# A minibinder for a Flavobacteriales anti-sigma factor antagonist

The target is the anti-sigma factor antagonist from a Flavobacteriales bacterium.

Target sequence: MEFNYTLDKKKKHTVVKLIGNLIAENQTTELLNDIDEHIVDSFIYFVVDLSELDHMNSNGLNILINILTKSRNAGGETVITGLSEKISKLIVITKLNTVFAIADNQEEAVGMFNKEESWL

Starting binder: MSARERRRRRRYLELLEAFLEQAREFLRILRHKGKRGRRGEPERFLERSFEELAEIMEYVREEDPDDADFDEAFRRFARIYLRIFDGYEELLQ

Folding the sequences together gives this model.
Amino acid sequence: MEFNYTLDKKKKHTVVKLIGNLIAENQTTELLNDIDEHIVDSFIYFVVDLSELDHMNSNGLNILINILTKSRNAGGETVITGLSEKISKLIVITKLNTVFAIADNQEEAVGMFNKEESWL
Amino acid sequence: MSARERRRRRRYLELLEAFLEQAREFLRILRHKGKRGRRGEPERFLERSFEELAEIMEYVREEDPDDADFDEAFRRFARIYLRIFDGYEELLQ
């Protein structure tokens, strides 16, 4: 089962697209390093797009939490978008649906950043 | 600490309390449905993991850490909570 990702710098945020199967923490070492580099470059707002993610387990949720805490520790924010029914159910049964900021699409996610007091 | 950061921390503290209660319920159910007299290493591991959750909660409540330390504690708490959830599902099979 393969996992891939892309990071796409926009004007004020980064879109992180997760692709394929995210089931083990060792699949994301490079991703988390790349996110750290974006934060160093002052890109601290992230949209995590799950629309091409076929499967995720609790290890995958740990990675999403890691991204969230990295962005918040830097003063930014993370919004999740592109949830499938399958992934949405996983978030609900673990009770993490109240932890993540979730948007229907990237436009809505960017709108959530515009409401943040620290967004410039 | 900004007003936004205070609201975020308050929300997360409430979630930590709810997660601790949920983790306790997982262990209570597992103990109730477990085989008679059975005390395996997987169950002891989950019991120790729950003790870790309680210690993190106590740290956050008593030490009132700064935002960076609070976010780190939250991340650790969430990781351990998900480990307990996974073990709970596995052991119920």
């Amino acid at each position: 089962m393969e996992f891939n990702y892309t990071l796409d710098k926009k004007k004020k945020h980064t879109v992180v697209k997760l692709i394929g199967n995210l089931i083990a923490e060792n699949q994301t070492t490079e991703l988390l390093n790349d996110i750290d580099e974006h934060i160093v470059d002052s890109f601290i707002y992230f949209v995590v797009d799950l629309s091409e993610l076929d499967h995720m387990n609790s290890n995958g949720l740990n990675i999403l939490i890691n991204i969230l805490t990295k962005s918040r520790n830097a003063g930014g924010e993370t919004v999740i978008t592109g949830l499938s029914e399958k992934i949405s159910k996983l978030i609900v049964i673990t009770k993490l649906n109240t932890v993540f900021a979730i948007a229907d699409n990237q436009e809505e996610a960017v709108g959530m950043f515009n409401k943040e007091e620290s967004w410039l | 600490m900004s007003a936004r950061e205070r609201r975020r921390r308050r929300r997360y503290l409430e979630l930590l309390e709810a997660f601790l209660e949920q983790a306790r319920e997982f262990l209570r159910i597992l103990r109730h449905k477990g085989k008679r007299g059975r005390r395996g290493e997987p169950e002891r591991f989950l019991e120790r993991s729950f003790e870790e959750l309680a210690e993190i909660m106590e740290y956050v409540r008593e030490e009132d850490p700064d935002d960076a330390d609070f976010d780190e504690a939250f991340r650790r708490f969430a990781r351990i909570y998900l480990r307990i959830f996974d073990g709970y599902e596995e052991l119920l099979q």

Nothing here is measured in a lab: every structure and outcome is a computed prediction.

## The rim around target Arg72

The first variant makes E47D and D71Q in the binder. Glu47, in helix 2, has no lasting contact with the target, while Asp71, in helix 3, grazes target Thr69, Arg72 and Asn73. The pair is computed to be favorable and becomes the baseline. Asp47 stays out of contact, and Gln71 rests against target Arg72 and Asn73. Its longer, neutral side chain may fit better, though neither substitution is tested alone.

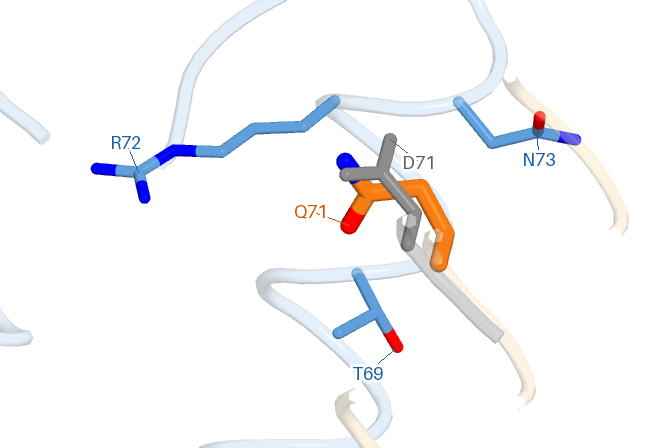
D71Q beside target Thr69, Arg72 and Asn73, with the old side chain gray, the new one orange and target residues blue. Throughout, dashed lines are the polar contacts of just the one model drawn; the discussion ignores those that don't recur across predictions.

## The patch from target Thr94 to Val99

Next come L15F and Y81M. Binder Leu15, in helix 1, lies against target Thr98; binder Tyr81, in helix 3, covers target Thr94 and hydrogen-bonds to its backbone. This variant is expected to be a much weaker binder. Phe15 reaches target Lys95, Leu96 and Val99, while binder Phe19 loses the latter two, suggesting that the rings compete for space. Met81 touches target Thr94 and Leu96 but lacks the hydrogen bond.

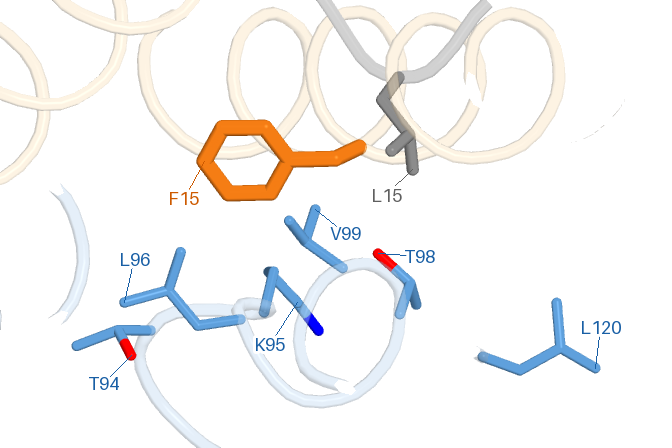
L15F with target Thr94, Lys95, Leu96, Thr98, Val99 and Leu120.

L15E puts a charge on the binder residue facing target Thr98, and F70L changes a helix 3 residue that does not engage the target. By the model, binding is less likely. Neither new side chain holds a contact, the binder shifts, and its Phe19 leaves target Lys95 and Leu96. Glutamate probably suits this largely nonpolar patch poorly, although F70L could also disturb the fold.

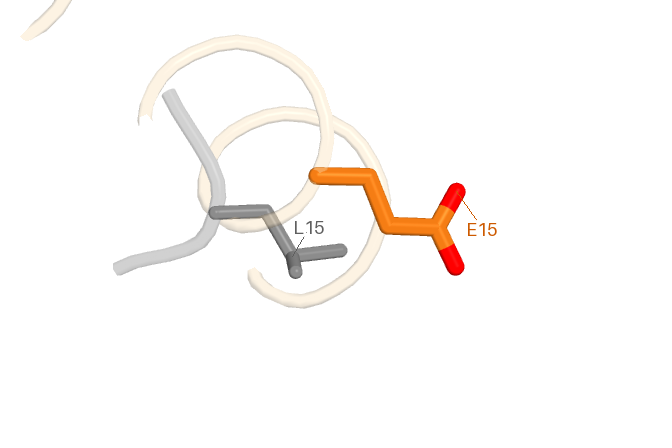
L15E, with the old binder overlaid on the new pose and no target residue near enough to draw.

## Helix 1 and its neighbors

Y12T and D67N are tried together. Binder Tyr12 hydrogen-bonds to target Arg72 and leans on both it and Leu120; Asp67, in a binder loop, just brushes target Asn73. The combination is computed to be strongly unfavorable. Both positions lose touch with the target, and threonine is likely too short to span the gap the ring fills.

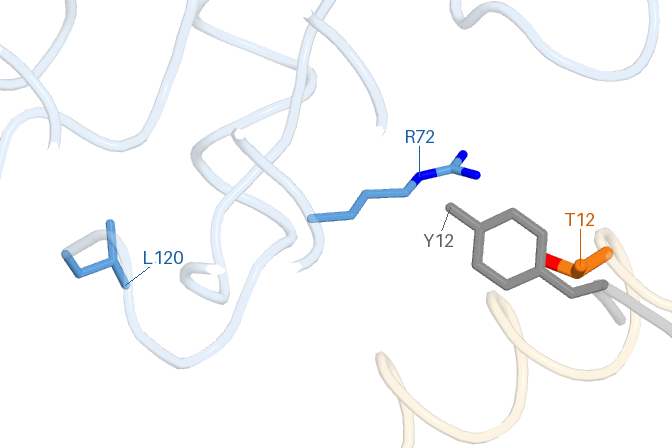
Y12T with target Arg72 and Leu120.

With R4A and Y12F, the binder gives up Arg4, which forms a salt bridge with target Glu117, and the hydroxyl of Tyr12, its link to target Arg72. A weaker binder is expected. Ala4 reaches nothing and Phe12 only skims target Leu120. Either lost polar interaction could be responsible, and new helix 3 contacts with target Ile65 and Thr69 do not compensate.

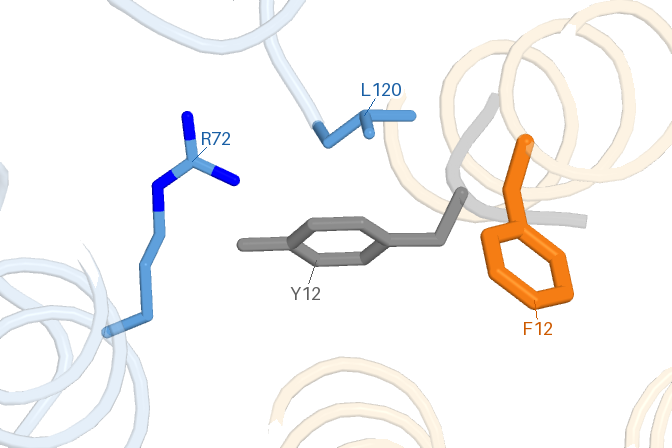
Y12F with target Arg72 and Leu120.

L15F returns alongside R79L. Binder Leu15 sits on target Thr98, and binder Arg79, in helix 3, forms a salt bridge with target Glu25. The model finds this variant far less likely to bind. It cannot place the binder reliably, so new contacts cannot be read. Crowding at position 15 and loss of the charge pair are both plausible causes.

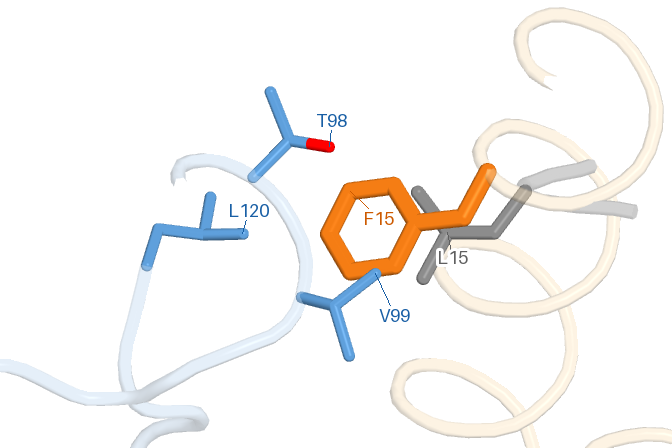
L15F with target Thr98, Val99 and Leu120.

R8D reverses the charge of a binder residue lying at the fringe of target Arg72 and Leu120. The computed effect is essentially neutral, and the baseline stays. Asp8 forms a salt bridge with target Arg72, but binder Arg4 now lies near that same positive charge. The effects may cancel, or an exposed salt bridge may be worth little.

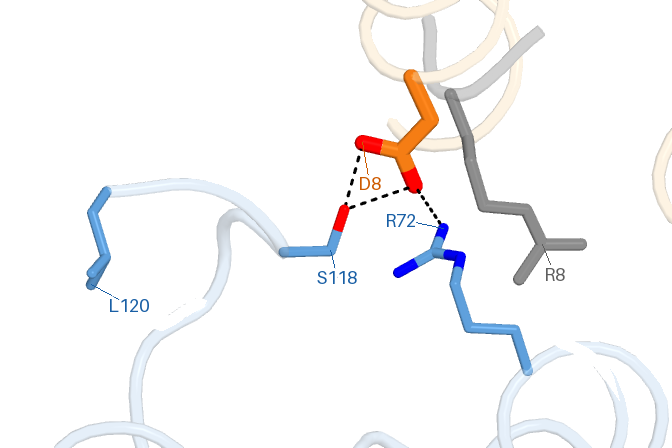
R8D with target Arg72, Ser118 and Leu120.

## Helix 3 and the supporting scaffold

R4W and R75E replace the binder arginine paired with target Glu117 and the helix 3 arginine lying along target Asn66 and Thr69. The result is expected to be a far weaker binder. Trp4 only grazes target Glu117, and Glu75 has just glancing contact with target Ile65, Asn66 and Thr69. Both arginines' long reach may matter.

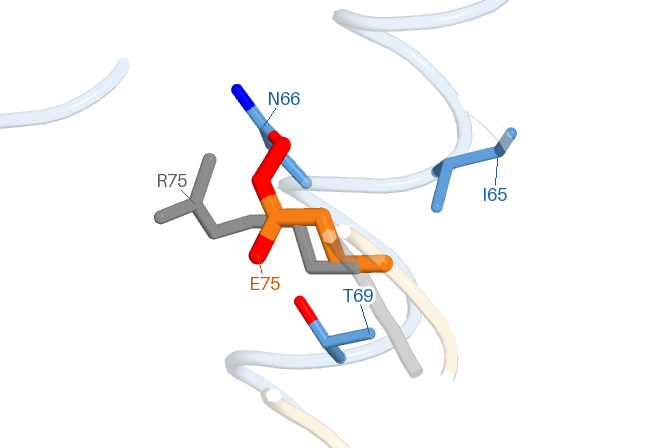
R75E with target Ile65, Asn66 and Thr69.

L53M alters a helix 2 residue with no persistent target contact. By the model, this variant is more likely to bind, and it becomes the baseline. Met53 does not meet the target either, but binder Gln71 gains target Thr69 and binder Phe85 gains target Leu90, while binder Tyr12 loses its hydrogen bond to target Arg72. Subtle repacking of the binder's helices is a possible explanation.

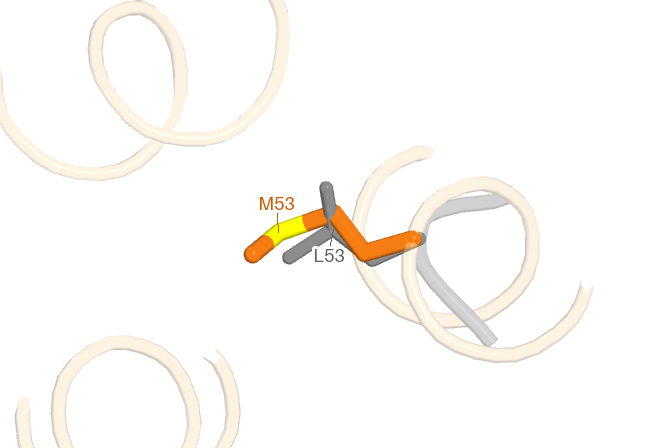
L53M, with no target residue near enough to draw.

F26I changes a helix 1 residue that brushes target Ile93, and R79L again removes the partner of target Glu25. Together they are computed to be highly unfavorable. No dependable binding arrangement emerges. Both variants carrying R79L behave this way, which points toward the salt bridge without isolating it.

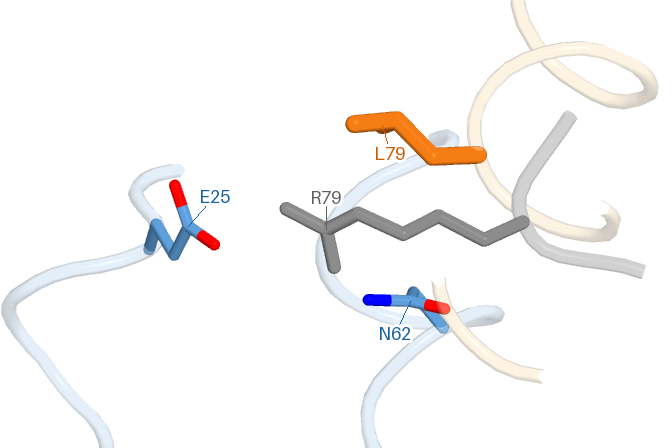
R79L with target Glu25 and Asn62.

A23L, in helix 1, and D66T, in a loop, affect binder residues that stand clear of the target. Binding is much less likely, by the model. Both remain out of contact, yet the binder shifts: its Phe19 loses target Lys95, and its Phe74 trades target Val99 for Thr69. A bulkier residue between the helices or an altered loop could be the cause.

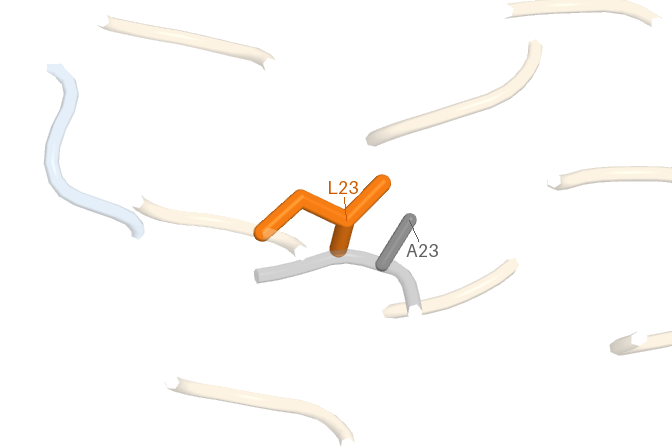
A23L, with no target residue near enough to draw.

## The target helix from Ile65 to Asn73

In the current baseline, binder Leu15 contacts target Leu120 and binder Arg75 contacts target Asn66. L15K and R75K turn both into lysine. A much weaker binder is expected. It adopts a different pose in which neither lysine engages the target. Keeping the positive charge at position 75 is not enough here, though the new charge at 15 may share the blame.

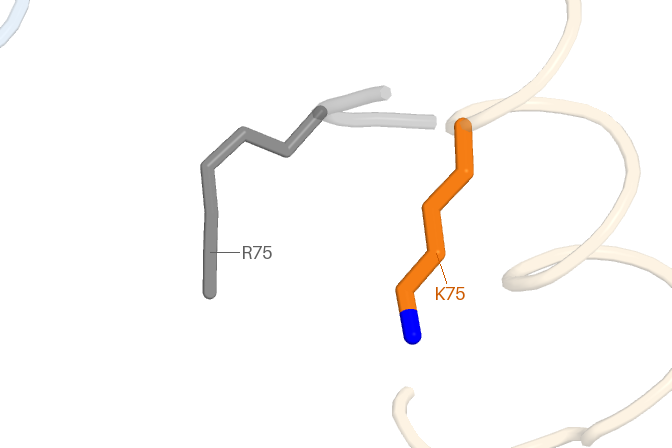
R75K, with the old binder overlaid on the new pose and no target residue near enough to draw.

S49G changes a helix 2 residue away from the interface, and A78V enlarges the helix 3 residue facing target Ile65. The predicted likelihood of binding is about unchanged, so neither is kept. Val78 maintains that contact, binder Tyr12 regains its hydrogen bond to target Arg72, and binder Leu82 loses target Ser58. Valine seems to fit, and glycine's tendency to loosen helices could mask a benefit.

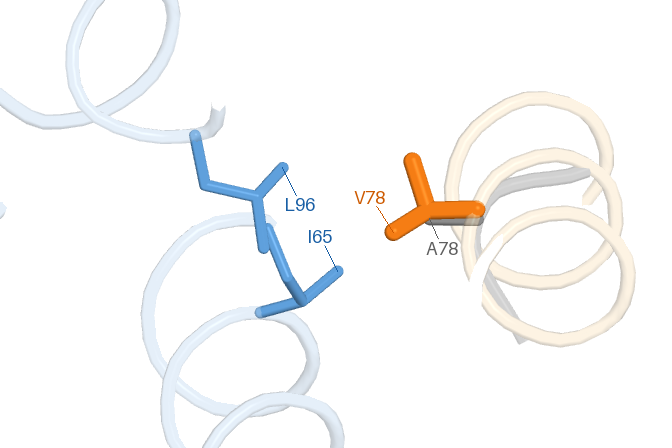
A78V with target Ile65 and Leu96.

R75S, on its own, shortens the binder side chain resting on target Asn66. It is computed to be very unfavorable. Ser75 makes only faint contact with target Thr69. This isolates position 75 as important, probably because arginine combines length with a broad polar tip.

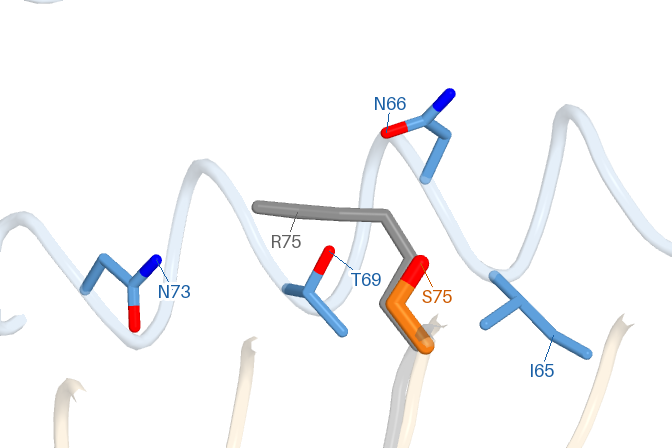
R75S with target Ile65, Asn66, Thr69 and Asn73.

The next variant carries R11V and Q71M. Binder Arg11 lies against target Leu120 and hydrogen-bonds to its backbone, while binder Gln71 meets target Thr69 and Arg72. The model makes binding far less likely. Met71 preserves those contacts, but Val11 reaches nothing and binder Phe19 loses target Val99. Losing the hold on the target's tail is the more apparent explanation, though it is not isolated.

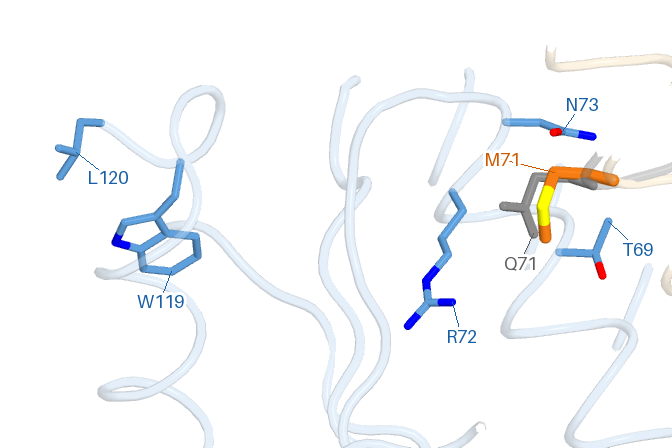
Q71M with target Thr69, Arg72, Asn73, Trp119 and Leu120.

R75P places proline at the binder position facing target Asn66. This variant is expected to bind much more weakly. Pro75 touches target Thr69 instead, and binder Phe74 gains target Ile65. Proline lacks arginine's reach and polarity and may also strain helix 3.

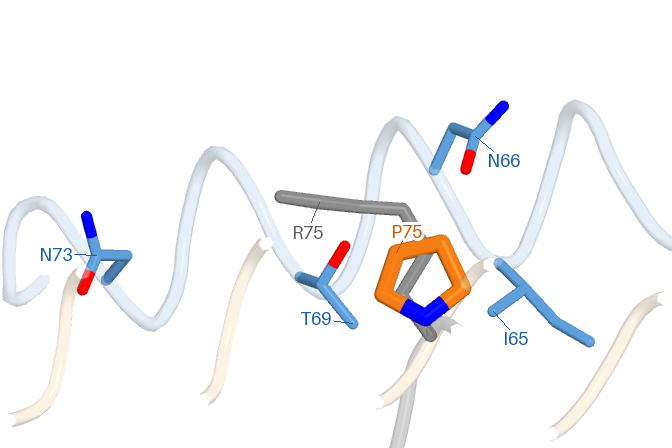
R75P with target Ile65, Asn66, Thr69 and Asn73.

A68T changes a helix 3 residue that skims target Asn73, and R75L offers target Asn66 a nonpolar neighbor in place of arginine. The computed effect is strongly unfavorable. Thr68 remains marginal and Leu75 contacts target Ile65 and Asn66, but binder Phe19, Gln71 and Phe74 lose target Lys95, Arg72 and Val99, respectively. Nonpolar contact at 75 appears insufficient, although A68T may contribute.

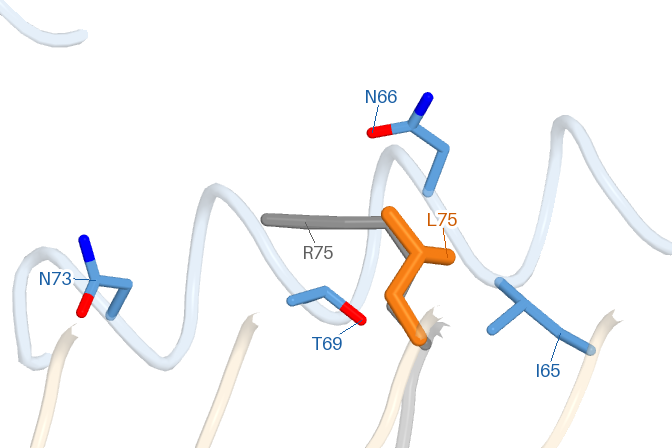
R75L with target Ile65, Asn66, Thr69 and Asn73.

M57Q, at a helix 2 position without a stable target contact, is combined with A78V, opposite target Ile65. A stronger binder is expected, and both substitutions enter the baseline. Gln57 stays off the target and Val78 keeps target Ile65. Binder Arg8, Arg11 and Tyr12 gain hydrogen bonds to the target's Leu120 backbone, Ser118 backbone and Arg72, respectively, while binder Leu82 loses target Ser58. Since A78V with S49G is neutral, Gln57 may help indirectly, but the contacts do not show how.

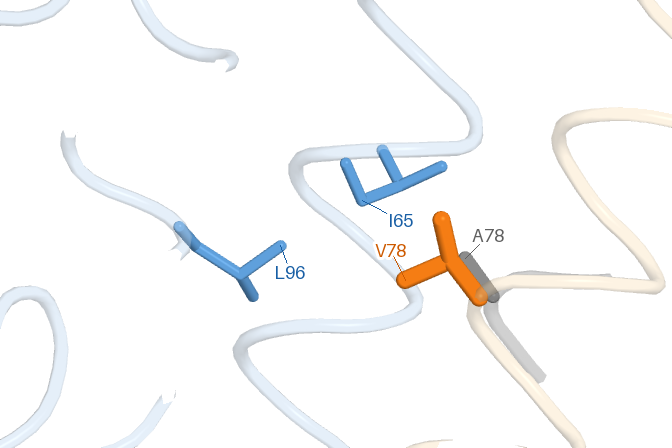
A78V with target Ile65 and Leu96.

## The backbone of target Thr94

D66T, in the binder loop away from the target, is paired with Y81H, which replaces the ring that covers target Thr94 and hydrogen-bonds to its backbone. The pair is computed to be unfavorable. His81 keeps the bond but loses the packing, and Thr66 stays out of contact. Binder Arg11 trades its bonds to the backbone of target Ser118 and Trp119 for one to Thr98. Tyrosine's larger ring may matter, but D66T also appears in an earlier unfavorable variant.

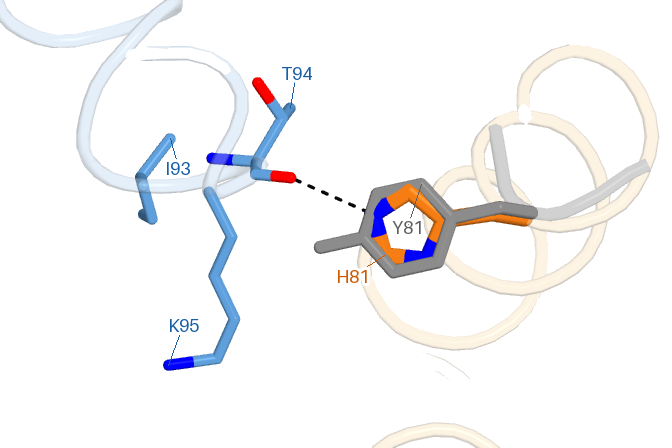
Y81H with target Ile93, Thr94 and Lys95.

## What the target wants from a binder

The best design carries E47D, L53M, M57Q, D71Q and A78V. Its interface is confidently modelled, and it is expected to be a much stronger binder than the start.

Final binder: MSARERRRRRRYLELLEAFLEQAREFLRILRHKGKRGRRGEPERFLDRSFEEMAEIQEYVREEDPDDADFQEAFRRFVRIYLRIFDGYEELLQ

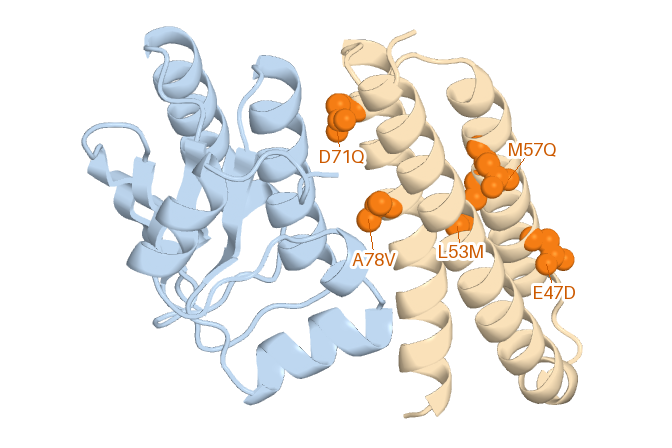
The final complex, with the target pale blue, the binder pale orange and side chains that differ from the start as orange spheres.

The predictions favor a nonpolar center. Binder Leu15, Phe19 and Phe74 gather around target Val99, Val78 meets target Ile65, and Leu82 and Phe85 together cover target Leu61, Ile93, Thr94 and Leu96. Position 15 appears to need a medium-sized hydrophobic side chain, while 78 accepts alanine or valine. Phe19, Phe74, Leu82 and Phe85 are never substituted, so their roles rest on the modelled contacts.

Around this center, the predictions favor long polar side chains and tyrosines. The clearest case is binder Arg75 along target Ile65, Asn66 and Thr69, where every variant replacing it fares far worse. Paired substitutions also support binder Arg79 opposite target Glu25, Tyr81 over target Thr94, Gln71 near target Arg72, and Arg11 and Tyr12 against the target's tail at Leu120.

The predictions argue against charge or aromatic bulk at binder position 15, and against shortening the side chains that reach across the rim. An extra salt bridge at position 8 brings no computed gain, whereas substitutions away from the interface can move the prediction in either direction.